Substitutions in an antibody Fv against sulfur carrier protein ThiS

The target was sulfur carrier protein ThiS from Sphingomonadales: MEKPYMAAGRQAQRRLMVYDGTASIRVNGSHRRVRQGMTVAELALELGLEPTRVAVERNLEIVPRSTLAEVVIQDGDDFEIVTFVGGG

The starting Fv, numbered sequentially along each chain, was: VH: EVQLVESGGGVVQPGRSLRLSCAASGFSLRKSDMHWVRQAPGKGPEWVAVILGSGIITHSADSVKGRFTISRDNSFNTLYLQMNSLGPEDTAVYYCARVSYYRRPSGSWVAIVFWGQGTLVTVSS VL: QSVLTQPPSVSGAPGQRVTISCTGSSSNNIVIPDVHWYQQLPGRAPKLLIFDNNERPSGVPDRFSGSKSGTSASLAITGLQTEDEAYYYCQSYSYSLNAYVFGGGTKVTVL

Computed backbone of the complex, before any changes:
């Protein structure tokens, strides 16, 4: 994320852009900050989950399990990550 | 305006089945994760199951896994809970709930959470 | 026993402050991410009161506030009013249990 620019007062600057090198996301209803560039597979590992054993919806759409290591997390992403037991 | 109306509750004998319905209006079911949550008399809520926005991924609590199935019909905008092999421990008010979150450009989050008024299931022995 | 532990009841006179704790069970190794709070009036469905530990949805008075420290979260009600008499539930998610989890609830009585 680029540094914020000074186009208006302090309050307007805070509303326009947040520069902190992280993305603010949601996972199973819980807020979380993650580093820029993190993949969905890396997120699953941080949560203590096995990427080969999860089903993922990102913003209400399925993320195919084969692509989890390629999908880069974006600010505002809303994930539901479910560990499945029967299909393994 | 958002409404969730549960139906299908009643008194059943142990071992029997029931199917609960939750009619949704004011939003499309495929635009939210939908949950069933139950509350036994005098107890706190217990999450039962979720169907995710795609309608393909579902997940349920261990206490009901294998007996209860969450599903939906997008044509009627209706959520279902099929409950098999009911026992006394399943006696509760069953609520459906809509849960979604949005991140505004300002950097704040908005929570959209609605519960229906519930339908009572009583499993008498 | 509930995965999230709450006191069964608290009470206060009008105008006073009451607090409700919500603690993850250490015996279950529950690490609690953000905690949400629900208010349930008698005979009614629960209503979201606080999300993400301390965020108020639109329409919730600022006398309701929340905080979280480690495995423990707290809901505070200041300026207690008679309409605050209700049950209050905390809620979170457990990745180890692969489940959404609720507290057992706290009845707030206004004296």
């Amino acid at each position: 994320m680029e540094k914020p620019y000074m186009a208006a007062g302090r309050q307007a600057q805070r509303r326009l852009m947040v520069y902190d090198g992280t993305a603010s996301i949601r996972v199973n209803g819980s807020h979380r900050r993650v580093r820029q560039g993190m993949t969905v597979a890396e997120l699953a590992l941080e949560l203590g989950l096995e990427p080969t054993r999860v089903a993922v919806e990102r913003n209400l759409e399925i993320v195919p399990r084969s692509t989890l290591a390629e999908v880069v997390i974006q600010d505002g992403d809303d994930f539901e990550i479910v560990t499945f037991v029967g299909g393994g | 305006e958002v409404q969730l109306v549960e139906s299908g509750g009643g008194v059943v004998q142990p071992g029997r089945s029931l199917r609960l319905s939750c009619a949704a209006s004011g939003f499309s079911l495929r635009k939210s994760d939908m949950h069933w949550v139950r509350q036994a008399p005098g107890k706190g809520p217990e999450w039962v199951a979720v169907i995710l926005g795609s309608g393909i991924i579902t997940h349920s609590a261990d206490s009901v896994k294998g007996r209860f199935t969450i599903s939906r019909d997008n044509s009627f905008n209706t959520l279902y809970l099929q409950m098999n092999s009911l026992g006394p421990e399943d006696t509760a008010v069953y609520y459906c709930a809509r849960v979604s979150y949005y991140r505004r450009p300002s950097g704040s989050w908005v929570a959209i959470v609605f519960w229906g008024q519930g339908t009572l299931v009583t499993v008498s022995s | 026993q509930s995965v999230l532990t709450q006191p069964p009841s608290v009470s206060g006179a009008p105008g006073q402050r009451v607090t409700i704790s919500c603690t993850g069970s250490s015996s279950n190794n529950i690490v609690i991410p953000d905690v949400h709070w629900y208010q349930q009036l008698p005979g009614r469905a629960p209503k979201l009161l606080i999300f993400d530990n301390n965020e108020r949805p639109s329409g919730v008075p600022d006398r309701f506030s929340g905080s979280k420290s480690g495995t423990s979260a707290s809901l505070a009600i200041t300026g207690l009013q008679t309409e605050d008499e209700a049950y209050y539930y905390c809620q979170s998610y457990s990745y180890s249990l692969n489940a959404y989890v609720f507290g057992g609830g706290t009845k707030v009585t206004v004296l």

All structures and effects on binding described here were computed, and none was measured.

Trial 1 made the substitution light Tyr100→Thr in CDR-L3, where the tyrosine hydrogen-bonded to target Glu80. The variant was predicted to bind far more weakly, and no reliable complex was obtained. Threonine also carries a hydroxyl, but it was probably too short to reach the glutamate.

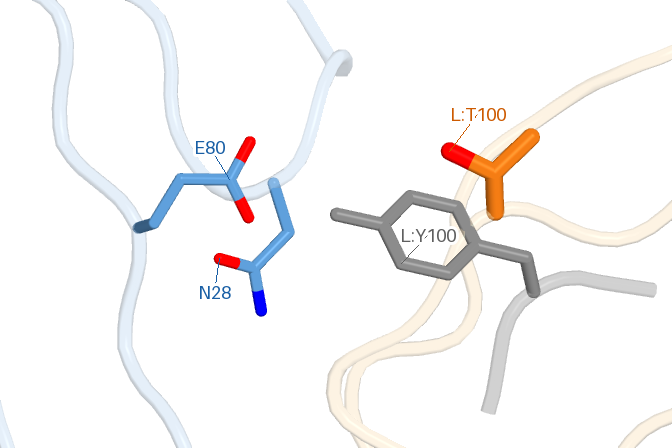
Light Tyr100→Thr is overlaid on the earlier pose near target Asn28 and Glu80, with the old side chain gray, the new one orange and target residues blue. Here and below, any dashes link polar atoms that lie close in one sampled model; only those that persist from model to model count as bonds in the text.

Trial 2 tested light Tyr93→Asn, also in CDR-L3. The tyrosine lay against target Asn28 and hydrogen-bonded to it. By the model, this variant was much less likely to bind, and its placement was uncertain. Asparagine can form hydrogen bonds, so the ring's reach and surface were plausibly what it lacked.

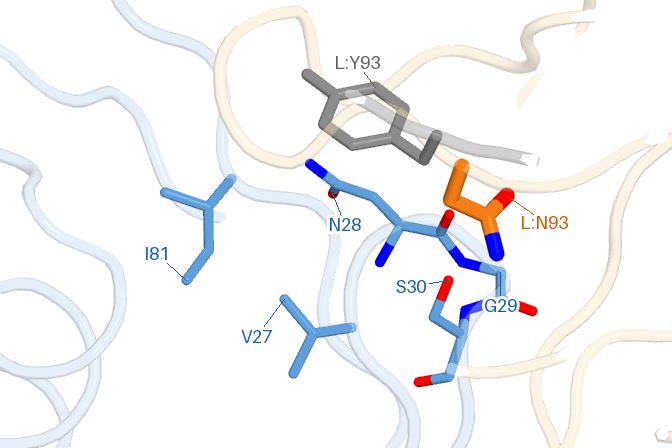
Light Tyr93→Asn is overlaid on the earlier pose beside target Val27, Asn28, Gly29 and Ser30.

Trial 3 returned to the tyrosine bonded to target Glu80, with light Tyr100→Phe. A much weaker binder was expected, and the model settled on no dependable arrangement. Phenylalanine differs only in lacking the hydroxyl, which suggested that the hydrogen bond to the carboxylate mattered.

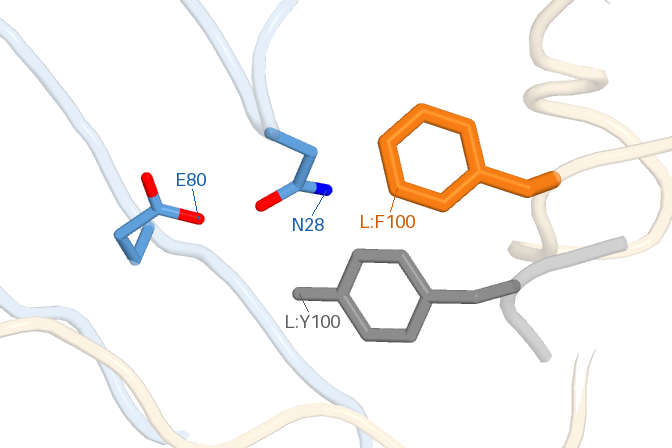
Light Tyr100→Phe is shown with target Asn28 and Glu80.

In trial 4, light Tyr100→Trp placed a larger ring at the same Glu80 contact. This was predicted to weaken binding greatly, again without a trustworthy complex. The indole can donate a hydrogen bond, but from a different position and with more bulk. The site appeared to need a donor held just where tyrosine holds it, and the starting Fv remained the working design.

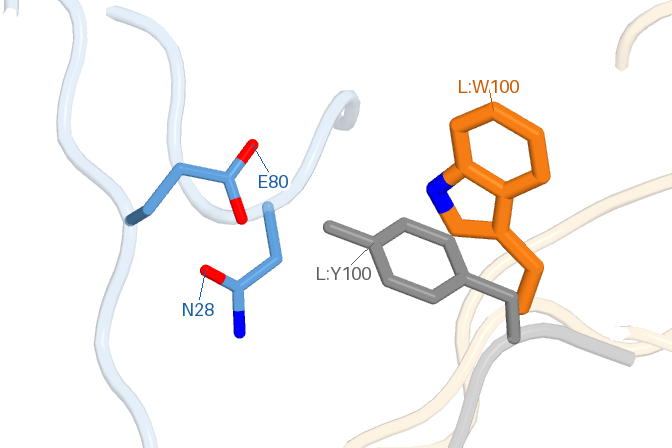
Light Tyr100→Trp is overlaid on the earlier pose near target Asn28 and Glu80.

Trial 5 made light Tyr95→Phe in CDR-L3. The tyrosine rested against target Val27, Leu47 and Leu49 and hydrogen-bonded to the Val27 backbone. The substitution was predicted to strengthen binding and entered the working design. Phenylalanine gave up the hydrogen bond, kept the nonpolar contacts and also touched Asn28. On this hydrophobic patch, stripping water from the hydroxyl may have cost more than its bond repaid.

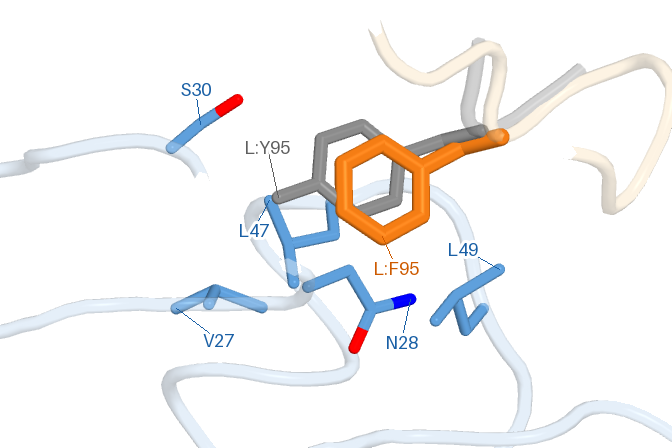
Light Tyr95→Phe is shown with target Val27, Asn28, Ser30, Leu47 and Leu49.

Trial 6 tested light Asp34→Ser in CDR-L1, where the aspartate touched target Ser30 and His31 and hydrogen-bonded to the His31 backbone. The variant was far less likely to bind, by the model. The Fv shifted on the target, and the serine bonded to target Arg33 instead. The longer, charged aspartate may have helped set the original orientation.

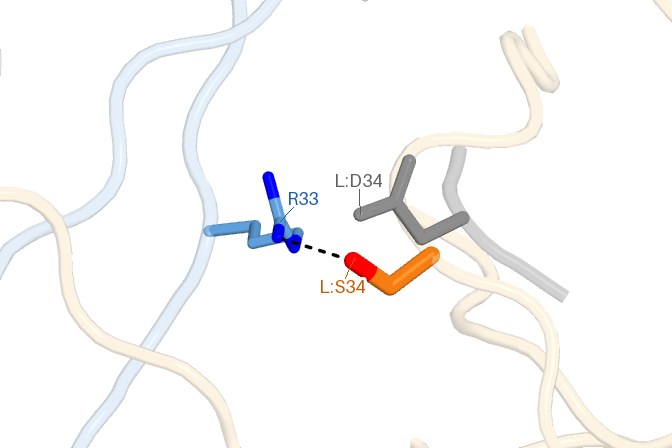
Light Asp34→Ser is shown near target Arg33, with the earlier binder overlaid on the new pose.

Trial 7 moved to CDR-H3 with heavy Trp109→Asp. The tryptophan hydrogen-bonded to target Ser24 and lay across Ile25, Arg26, His31 and Gly76. The result was expected to be a weaker binder. The aspartate formed a salt bridge with Arg26 and a hydrogen bond to His31, while nearby contacts rearranged: heavy Arg103 gained a bond to the Ser24 backbone, and heavy Tyr101 left target Gly29. The new polar contacts apparently did not make up for the broad surface of the indole.

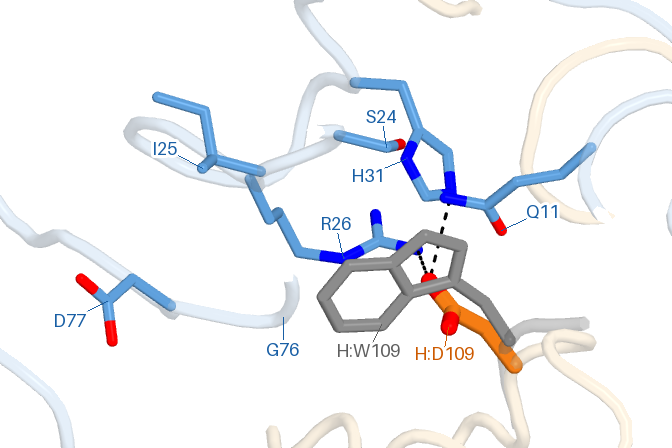
Heavy Trp109→Asp is shown with target Ser24, Ile25, Arg26, His31 and Gly76.

In trial 8, light Asp52→Glu lengthened the CDR-L2 residue that formed a salt bridge with target Arg26. Predicted binding weakened. The glutamate nevertheless kept the bridge and touched target His31, and light Asp34 gained a salt bridge to Arg26 and a backbone hydrogen bond to target Ser30. These contacts did not explain the decline, although the longer side chain may have been harder to hold in place.

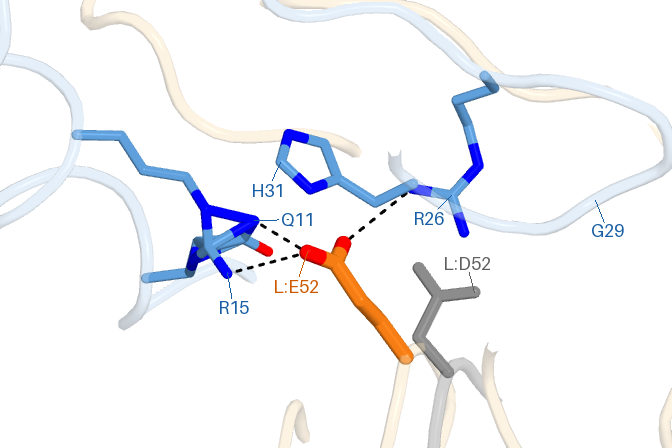
Light Asp52→Glu is shown with target Arg26, Gly29 and His31.

Trial 9 removed the same Arg26 partner with light Asp52→Gly. This variant was expected to be a far weaker binder and could not be placed reliably. Taken with the glutamate result, this suggested that the negative charge was important and that aspartate presented it best. Glycine may also have loosened the loop.

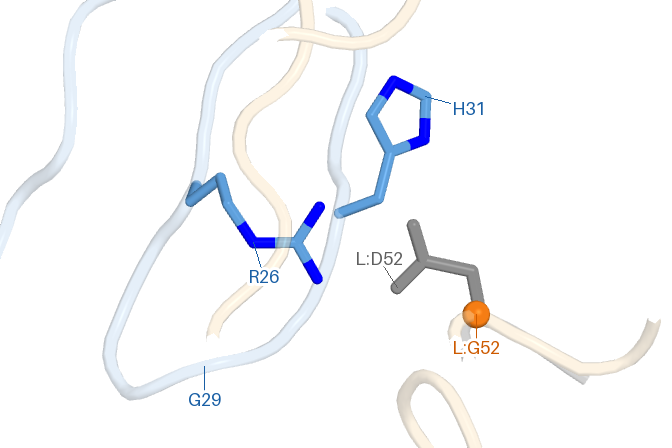
Light Asp52→Gly is overlaid on the earlier pose near target Arg26, Gly29 and His31.

Trial 10 tested heavy Leu52→Val in CDR-H2, where the leucine sat against target Glu57 and Glu80. By the model, the variant was less likely to bind. Valine still touched both glutamates, but heavy Ser54 lost contact with target Ile62 and heavy Ile57 gained contact with target Val56. The shorter side chain, branched close to the backbone, may have nudged the loop into a poorer fit.

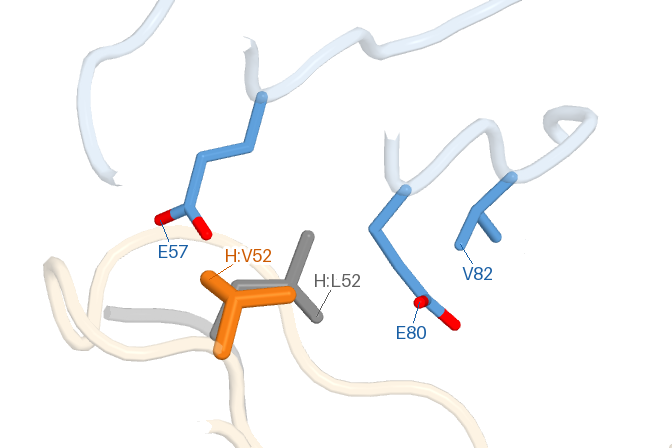
Heavy Leu52→Val is shown with target Glu57, Glu80 and Val82.

Trial 11 made heavy Ile56→Asp in the same loop, at a residue resting on target Ile62. The substitution was predicted to weaken binding sharply, and no credible complex emerged. It probably both removed a hydrophobic contact and added negative charge near an already acidic part of the target.

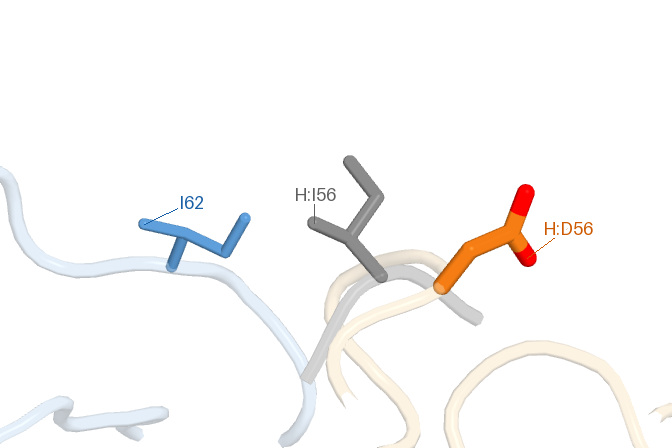
Heavy Ile56→Asp is overlaid on the earlier pose beside target Ile62.

In trial 12, light His36→Leu replaced a CDR-L1 residue that hydrogen-bonded to the backbone of target Gly29. Binding became much less likely in the model, which left the position of the Fv unresolved. Leucine cannot make that bond and may have left a polar backbone group without a partner.

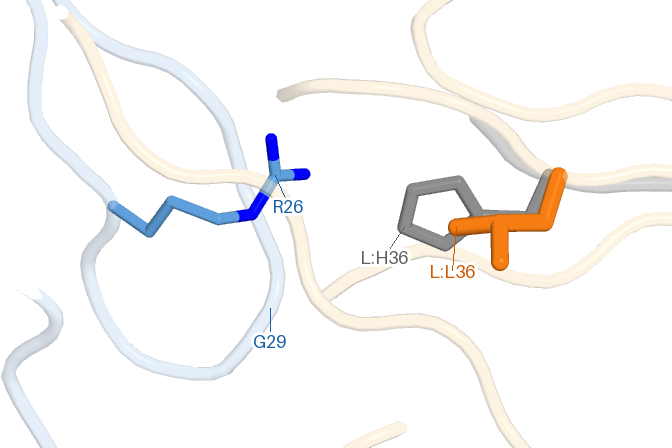
Light His36→Leu is overlaid on the earlier pose near target Arg26 and Gly29.

Trial 13 revisited the leucine against target Glu57 and Glu80 with heavy Leu52→Ile. A much weaker binder was expected, with no dependable pose. The two residues are isomers, so shape was the likely cause. Isoleucine and valine both branch at the beta carbon, which this site may tolerate poorly, and isoleucine's extra carbon may have added crowding.

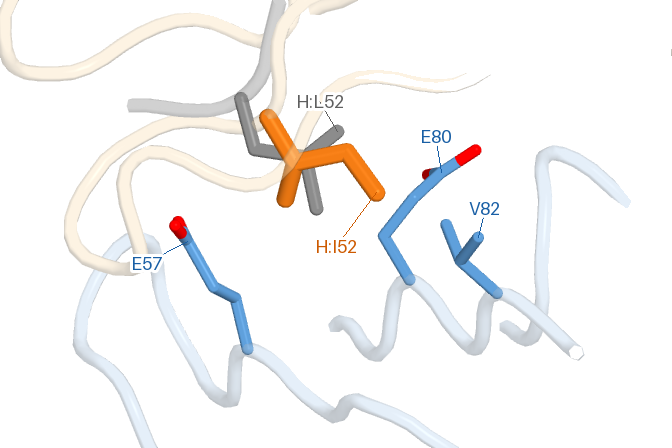
Heavy Leu52→Ile is overlaid on the earlier pose near target Glu57, Glu80 and Val82.

Trial 14 reversed a charge in CDR-H1 with heavy Asp33→Lys. The aspartate lay close to the like charges of target Glu57 and Glu80. The variant was expected to be a stronger binder and became the working design. The lysine lay against Glu80 and formed a salt bridge with it. Heavy Lys31 also gained a salt bridge to target Glu61, while heavy Tyr101 lost contact with target Gly29. Turning repulsion into attraction was the most likely source of the gain.

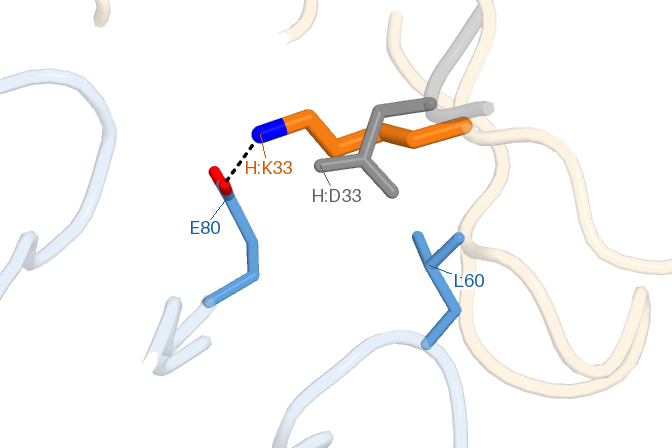
Heavy Asp33→Lys is shown with target Leu60 and Glu80.

Trial 15 tested light Phe95→Leu, where the phenylalanine touched target Val27, Asn28, Leu47 and Leu49. Predicted binding was essentially unchanged, and the working design kept phenylalanine. Leucine touched only Leu47, so the extent of contact did not explain the outcome. Nonpolar character seemed to matter more here than an aromatic ring.

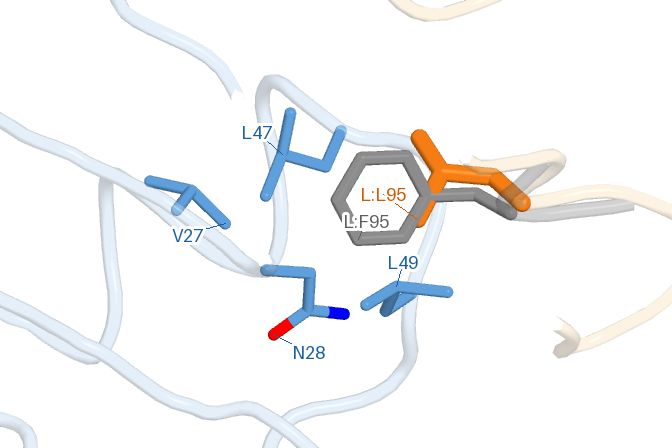
Light Phe95→Leu is shown with target Val27, Asn28, Leu47 and Leu49.

The best design carried light Tyr95→Phe and heavy Asp33→Lys. Its interface was modelled with confidence, and it was predicted to bind far more strongly than the starting Fv.

Its sequence was: VH: EVQLVESGGGVVQPGRSLRLSCAASGFSLRKSKMHWVRQAPGKGPEWVAVILGSGIITHSADSVKGRFTISRDNSFNTLYLQMNSLGPEDTAVYYCARVSYYRRPSGSWVAIVFWGQGTLVTVSS VL: QSVLTQPPSVSGAPGQRVTISCTGSSSNNIVIPDVHWYQQLPGRAPKLLIFDNNERPSGVPDRFSGSKSGTSASLAITGLQTEDEAYYYCQSYSFSLNAYVFGGGTKVTVL

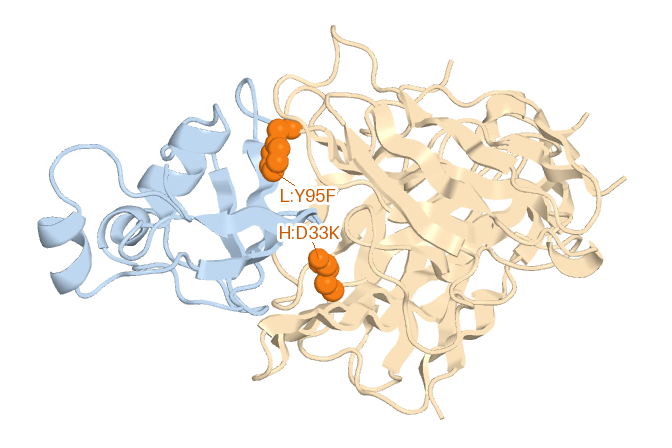
The final complex is shown with the target pale blue, the binder pale orange and the side chains that differ from the start as orange spheres.

Overall, the predictions favored matching the chemistry of each part of the target. Its acidic region around Glu57 and Glu80 suited lysine at heavy 33 and tyrosine at light 100, while Arg26 suited aspartate at light 52. Its nonpolar surfaces favored phenylalanine or leucine at light 95, by Leu47, and isoleucine at heavy 56, on Ile62. The stretch from target Ser24 to His31 favored large rings at heavy Trp109 and light Tyr93 and a backbone hydrogen bond from light His36. Light Asp34 was also preferred to serine, although it made no direct contact in the final model.

The predictions argued against negative charge at heavy 33 or 56, beta-branched replacements for heavy Leu52, and trading large rings for small polar side chains. A tyrosine hydroxyl was favored against the Glu80 carboxylate but disfavored on the hydrophobic patch, and a new salt bridge did not by itself ensure stronger predicted binding.